# Tuning a nanobody against an SRPBCC domain protein

The surface this nanobody covers has two parts: a stretch of β-strands mixing aromatic and positively charged side chains, and neighboring loops rich in tryptophan and aspartate. It belongs to an SRPBCC domain-containing protein from a Leptospiraceae bacterium.

Target: MALLDRAKEEVRAEIYEVEVIRASVREVFEAMTNARIIDEWGAGPSRFQARPGGKFFLWDGEMFGMVCEVQAPVRIVYTLREHWWDPDWKDSMVCWTLKEVDRGTELTLSHSGLPGRKVREAHRDGWGEYFLGPMKAYLEYSRS

Starting nanobody: EVQLVESGGGLVQAGGSLRLSCVASGITINDFEQAWYRQPPGNERDWVATILDGRTFYADSVKGRFTVSRDNAKNTLYLQMNSLEPEDTATYYCWDGEDGIWGQGTLVTVSS

Modelled complex:
């Protein structure tokens, strides 16, 4: 199941990233979905309603969307857009999966449906610089 | 019946002001995202302003001149437009993100 799902997600994703984080699956999942913790590691101010149909925003509303699926603590799927996108454009889709590995969590990002190459490149660079990097540093170095 | 109805458009001289209203019926404007867009004659629709959970965002072309606001008691979204320029001429639409619906639009014409 998980291996086939990863292969399908990799083929369809415009952005696909894998990180190993030295923290438990539950700790990583909570850092991605609990607004207090999101604000602590640097993607705030935020709001995050981690349930199907729940709304969220990150970085004071620069990125926002609606939660589509939650399988805590191993999977979350949500839409993602910026305020200047035309509402008749389809929102992009973000899928996070989390898998326990030796001494940590393998976190996989799959992001598809981005509107054009410039937006895609900006989001690819932004995930590493403003999300994955800071969150990993927080989870591995700041909390103990 | 669910609908959004814009009003307040019209002909105005450059430098003037208008306040647009968007009244909702059949739904409650009380949630995540509402926005104003505009479509200049013969052009694509452009984003103007968003109100998102009490936060406001503006296109660069209108910053400092336009203000979006919401009155939950009146179920109404507003756009205050000051220092209007001929380039602001467009049909203005409100949009509600909770239900994904558009208003029918109100025309603003700014003459020099």
């Amino acid at each position: 199941m998980a291996l086939l799902d990863r292969a399908k997600e990799e083929v369809r994703a415009e952005i696909y990233e894998v990180e190993v984080i030295r923290a438990s699956v539950r700790e990583v999942f909570e850092a991605m979905t609990n607004a207090r913790i999101i604000d602590e590691w640097g993607a705030g101010p935020s709001r995050f309603q981690a349930r199907p149909g729940g709304k969220f925003f990150l970085w004071d509303g620069e990125m926002f969307g609606m939660v589509c699926e939650v399988q805590a603590p191993v999977r979350i799927v949500y839409t993602l857009r910026e305020h200047w996108w035309d509402p008749d454009w389809k929102d992009s889709m973000v899928c996070w999966t989390l898998k326990e590995v030796d001494r940590g969590t393998e976190l996989t990002l799959s992001h598809s449906g981005l509107p054009g190459r410039k937006v895609r490149e900006a989001h690819r660079d932004g995930w590493g610089e403003y999300f994955l990097g800071p969150m990993k540093a927080y989870l591995e170095y700041s909390r103990s | 019946e669910v609908q959004l109805v814009e009003s307040g458009g019209g002909l105005v001289q450059a430098g003037g002001s208008l306040r647009l209203s968007c009244v909702a019926s059949g739904i409650t404007i009380n949630d995540f995202e509402q926005a104003w867009y505009r479509q200049p004659p013969g052009n694509e629709r452009d984003w103007v302003a968003t109100i998102l959970d009490g936060r406001t965002f503006y296109a660069d072309s209108v910053k400092g001149r336009f203000t979006v606001s919401r009155d939950n008691a009146k179920n109404t979204l507003y756009l205050q437009m000051n220092s209007l320029e001929p380039e602001d001429t467009a049909t203005y639409y409100c949009w509600d993100g909770e239900d994904g619906i558009w208003g029918q639009g109100t025309l603003v014409t700014v003459s020099s």

All structures and binding effects here are computed, not measured. Residues are numbered sequentially along each chain, not by an antibody scheme. Every mutation is in the binder, and each variant is compared with the working design, the best one so far.

## D53Y

Binder D53, in CDR2, forms a salt bridge with target R47 and rests against target F57. With tyrosine here, does the binder hold on any differently?

Prediction: Yes, it loses hold.

The variant has no reliable modelled position, so contacts cannot explain the loss. D53 stays.

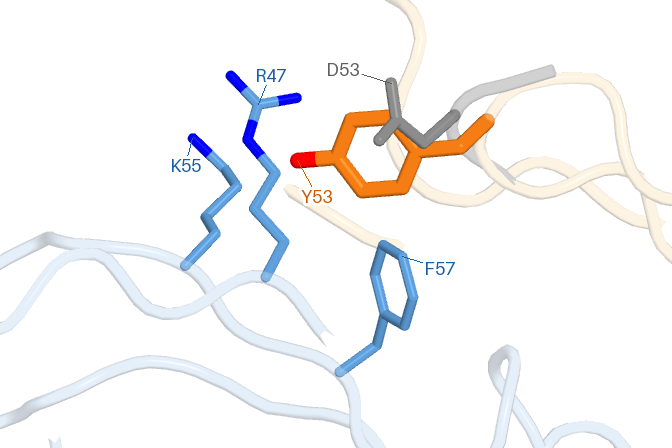
D53Y near target R47, K55 and F57, with the old side chain gray, the new one orange and target residues blue. In every panel, a dashed line is a polar contact in that particular model; the description keeps to bonds found in a majority of the models.

## D31N

Binder D31, in CDR1, makes no lasting target contact. Would asparagine strengthen binding?

Prediction: No, binding stays about the same.

N31 makes no lasting contact either, so this charge probably matters little. The mutation is not kept.

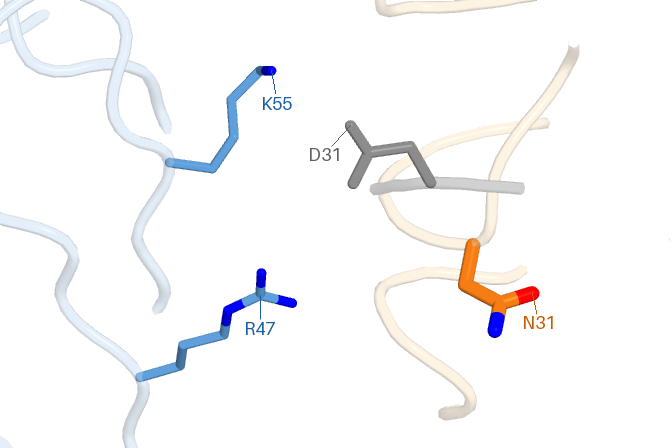
D31N with target R47 and K55.

## L52Y

Binder L52, in CDR2, sits against target G61 and F64. Where does L52Y belong: stronger binder, weaker binder or no change?

Prediction: Weaker binder.

No dependable arrangement emerges. A polar-tipped ring may fit poorly where the branched leucine sits, and L52 remains.

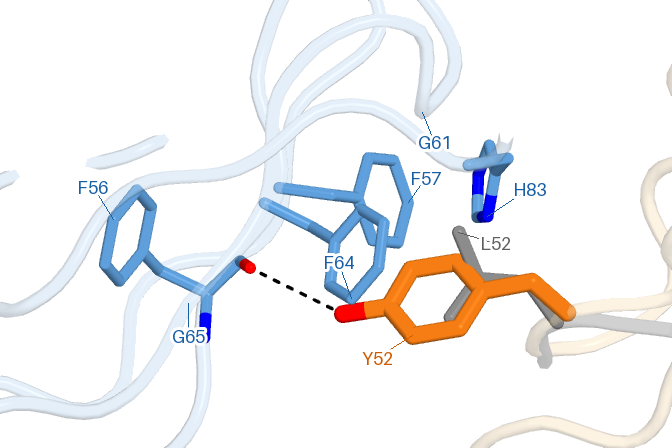
L52Y with target F56, F57, G61, F64, G65 and H83.

## F32I

Binder F32, in CDR1, lies against target K55, F56 and F64. Does isoleucine weaken or strengthen the association?

Prediction: It weakens it.

The binder's placement becomes uncertain. Isoleucine is hydrophobic too, but may lack the flat face this patch suits. F32 stays.

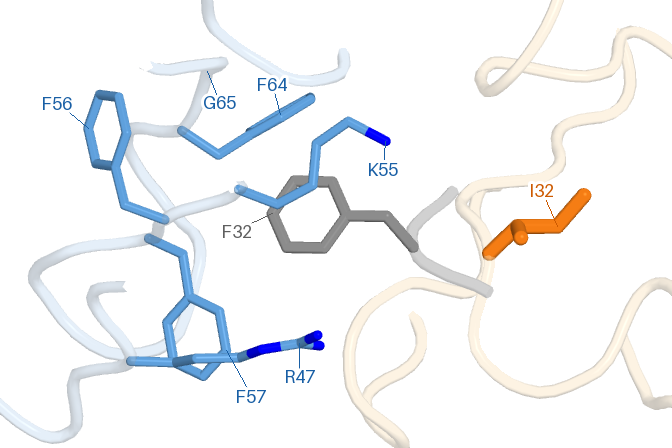
F32I laid onto the earlier design's pose, with target R47, K55, F56, F57, F64 and G65.

## F57H

The binder's own F57, in CDR2, touches target D60, G61 and H83. Does histidine change its grip?

Prediction: Not really; it holds much as before.

H57 packs against target G61, E62 and H83, and hydrogen-bonds to E62 and the D60 backbone. Elsewhere, binder E33 loses its salt bridge to target R81. Gains and losses may cancel, and the working design keeps F57.

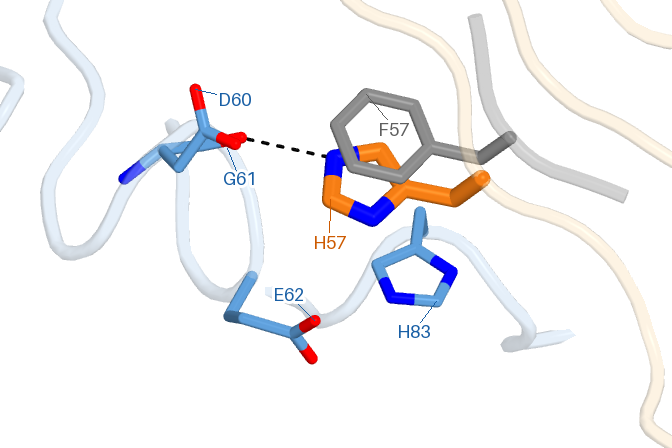
F57H with target D60, G61, E62 and H83.

## D53W

Binder D53 still pairs with target R47 and touches target F57. Would tryptophan make binding stronger?

Prediction: Yes, it would.

W53 spreads across target R47, Q49, K55, F56 and F57. Binder F32 also reaches target M66, while binder E33 loses its bridge to target R81. The broad indole probably covers enough surface to outweigh the lost charge pairs, something tyrosine's smaller ring may not manage. D53W joins the working design.

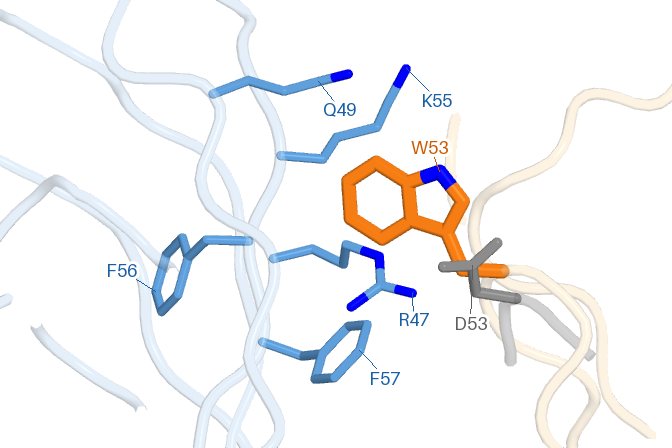
D53W with target R47, Q49, K55, F56 and F57.

## R55A

Binder R55, in CDR2, forms a salt bridge with target D60 and leans on target F57, though it lies near the like charge of target R47. Is R55A stronger, weaker or unchanged?

Prediction: Much weaker.

The complex cannot be placed with confidence. The bridge and packing likely outweigh any repulsion, so R55 stays.

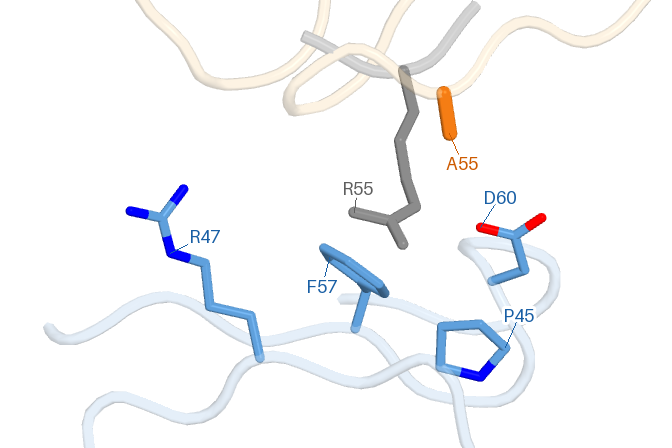
R55A with target P45, R47, F57 and D60.

## F32Y

Binder F32 now contacts target K55, F64, G65 and M66. Does adding a hydroxyl strengthen or weaken the association?

Prediction: It weakens it sharply.

No trustworthy binding arrangement appears. The site may offer neither room nor a partner for the hydroxyl, and the mutation is dropped.

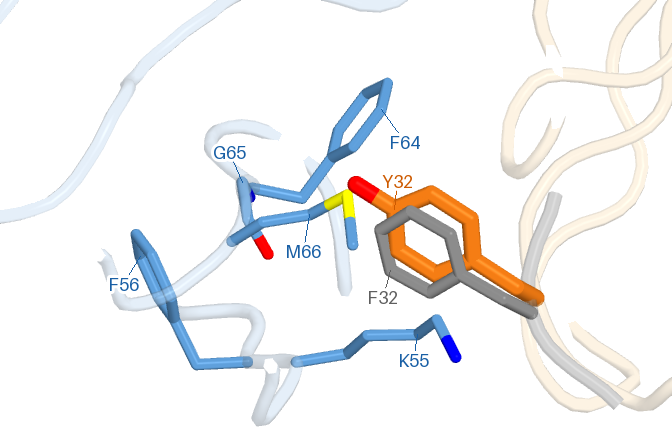
F32Y with target K55, F56, F64, G65 and M66.

## L52Y again

With W53 beside it, binder L52 rests on target F57 and F64. Does tyrosine alter the hold in this setting?

Prediction: Yes, the binder loses much of its hold.

Its position is again unresolved. A loss in both backgrounds suggests that the site itself disfavors tyrosine. L52 stays.

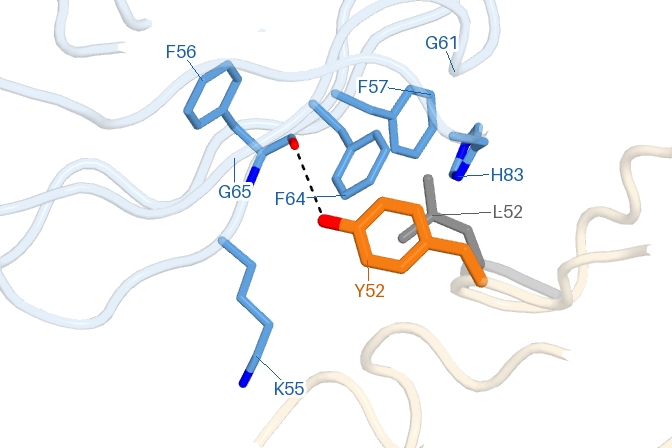
L52Y with target K55, F56, F57, G61, F64, G65 and H83.

## N30D

Binder N30, in CDR1, only grazes target K55. Would aspartate tighten binding?

Prediction: No, it stays about level.

D30 also just brushes the lysine, and binder F32 loses contact with target M66. Opposite charges probably gain little from so glancing an encounter. N30 is retained.

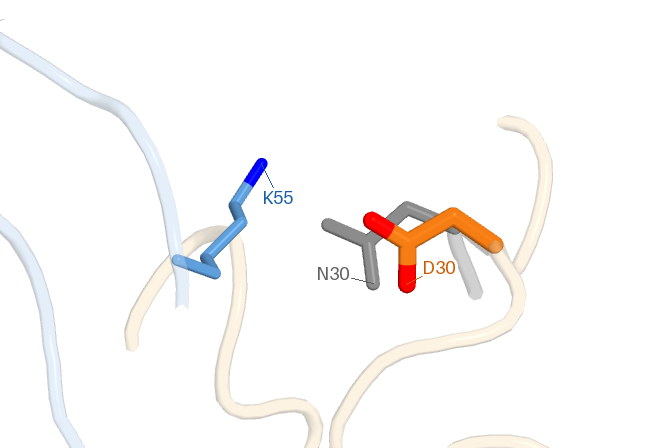
N30D with target K55.

## F32I again

In the current working design, binder F32 nestles against target K55, F64, G65 and M66. Which bin takes isoleucine now: stronger, weaker or no change?

Prediction: Weaker, by a wide margin.

The model again settles on no clear placement. W53 apparently cannot compensate for the missing ring, so F32 stays.

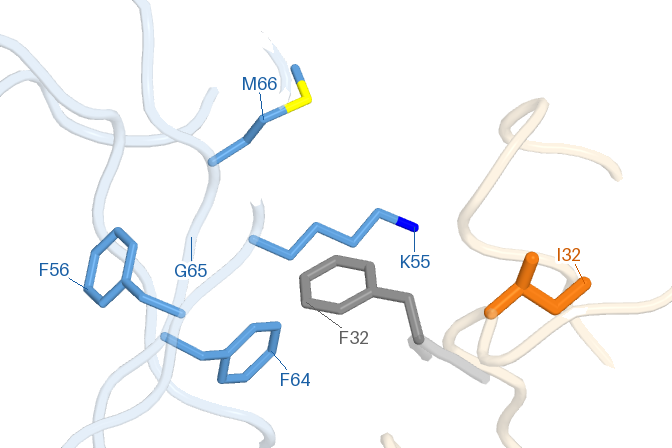
F32I with target K55, F56, F64, G65 and M66.

## F32R

Arginine replaces the same binder ring, which spans target K55, F64, G65 and M66. Does the association weaken or strengthen?

Prediction: It weakens greatly.

There are no reliable contacts to inspect, but a positive charge plausibly sits badly on a hydrophobic patch beside a lysine. The mutation is set aside.

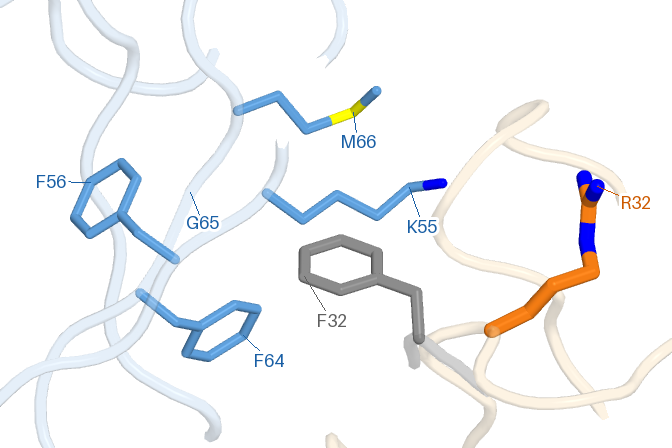
F32R laid onto the earlier design's pose, with target K55, F56, F64, G65 and M66.

## F32V

Valine puts a small hydrophobic group in place of binder F32 and its contacts with target K55, F64, G65 and M66. Does the binder hold on differently?

Prediction: Yes, far more weakly.

Where it sits is uncertain. Like isoleucine, valine probably cannot cover what the flat ring does. F32 remains.

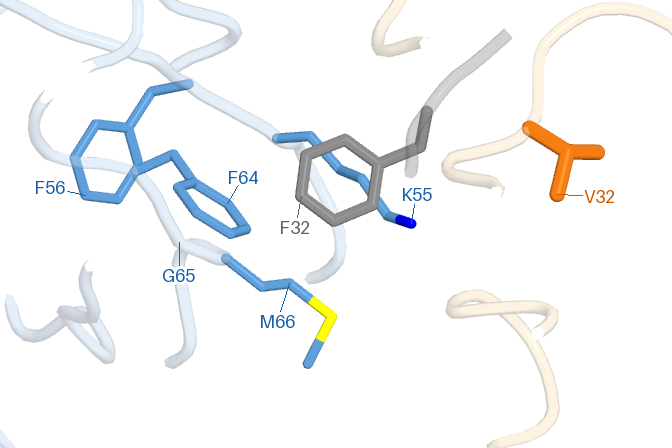
F32V with target K55, F56, F64, G65 and M66.

## E33Y

Binder E33, in CDR1, touches only target F64 in the working design. Would tyrosine strengthen binding?

Prediction: Yes, greatly.

Y33 packs against target F64 and R81 and hydrogen-bonds to R81. Binder T50 also gains a hydrogen bond to target H83. Tyrosine likely suits this mixed site by offering both a ring and a polar tip, in place of a glutamate that had lost its salt bridge. E33Y is carried forward.

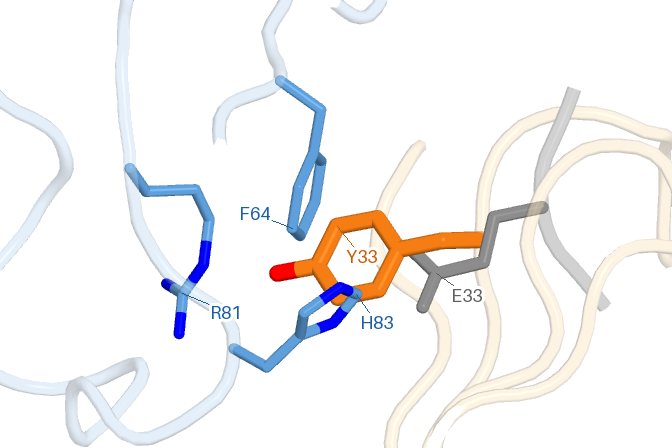
E33Y with target F64, R81 and H83.

## F57N

Binder F57 now lies against target G61 and H83. Does asparagine make a stronger binder, a weaker one or no difference?

Prediction: A far weaker one.

N57 touches target H83 and hydrogen-bonds to the target D60 backbone, but leaves G61. Binder F32 loses target G65 and M66, and binder Y37 loses a hydrogen bond to target R81. Since histidine was tolerated, albeit in the starting design, a ring may be what counts here. F57 stays.

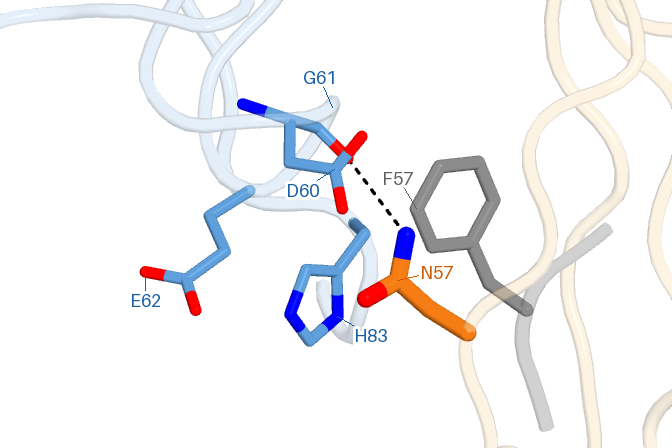
F57N with target D60, G61, E62 and H83.

## L52H

Binder L52 sits against target F57 and F64. Does histidine strengthen or weaken the association?

Prediction: It weakens it substantially.

H52 touches the same two rings, but contacts shift elsewhere. Binder F32 trades target G65 for F64, and binder Y37 loses hydrogen bonds to target R81 and the H83 backbone. As with tyrosine, a ring with polar atoms may fit this hydrophobic spot poorly. L52 is kept.

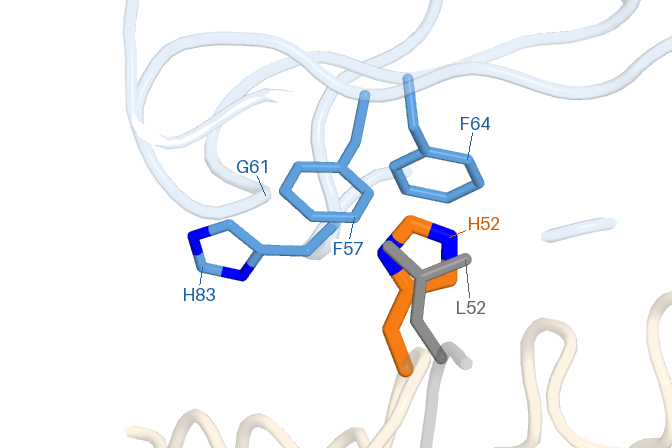
L52H with target F57, G61, F64 and H83.

## The resulting design

The best design carries E33Y+D53W. It is predicted to bind far better than the start, with a confidently modelled interface.

Final nanobody: EVQLVESGGGLVQAGGSLRLSCVASGITINDFYQAWYRQPPGNERDWVATILWGRTFYADSVKGRFTVSRDNAKNTLYLQMNSLEPEDTATYYCWDGEDGIWGQGTLVTVSS

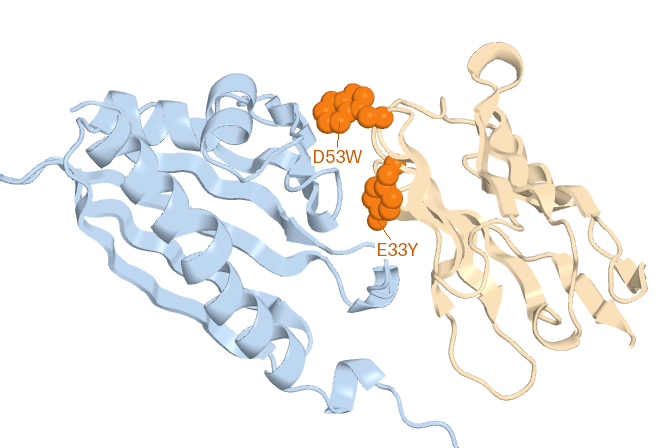
The whole final complex, target pale blue and binder pale orange, with the side chains that differ from the start as orange spheres.

## What this target wants

The predictions favor broad, well-matched packing on the target's strands. That means tryptophan at binder position 53 across target R47, Q49, K55, F56 and F57, and tyrosine at 33 against target F64 and R81. They also favor keeping binder F32 over target K55, G65 and M66, binder L52 against target F57 and F64, binder R55 paired with target D60, and a ring at binder 57 beside target G61 and H83.

Several modelled contacts go untested. Binder Y37, W47, W95 and W102 cover the target stretch from H83 to D88, binder R45 pairs with target D86 and D88, and binder E98 pairs with target K55.

The predictions argue against tyrosine, isoleucine, valine or arginine at binder position 32, tyrosine or histidine at 52, tyrosine at 53, alanine at 55 and asparagine at 57. Charge changes at 30 and 31 make little computed difference. Simply adding an aromatic is not enough: the predictions favor a ring whose size and polarity suit the patch it meets.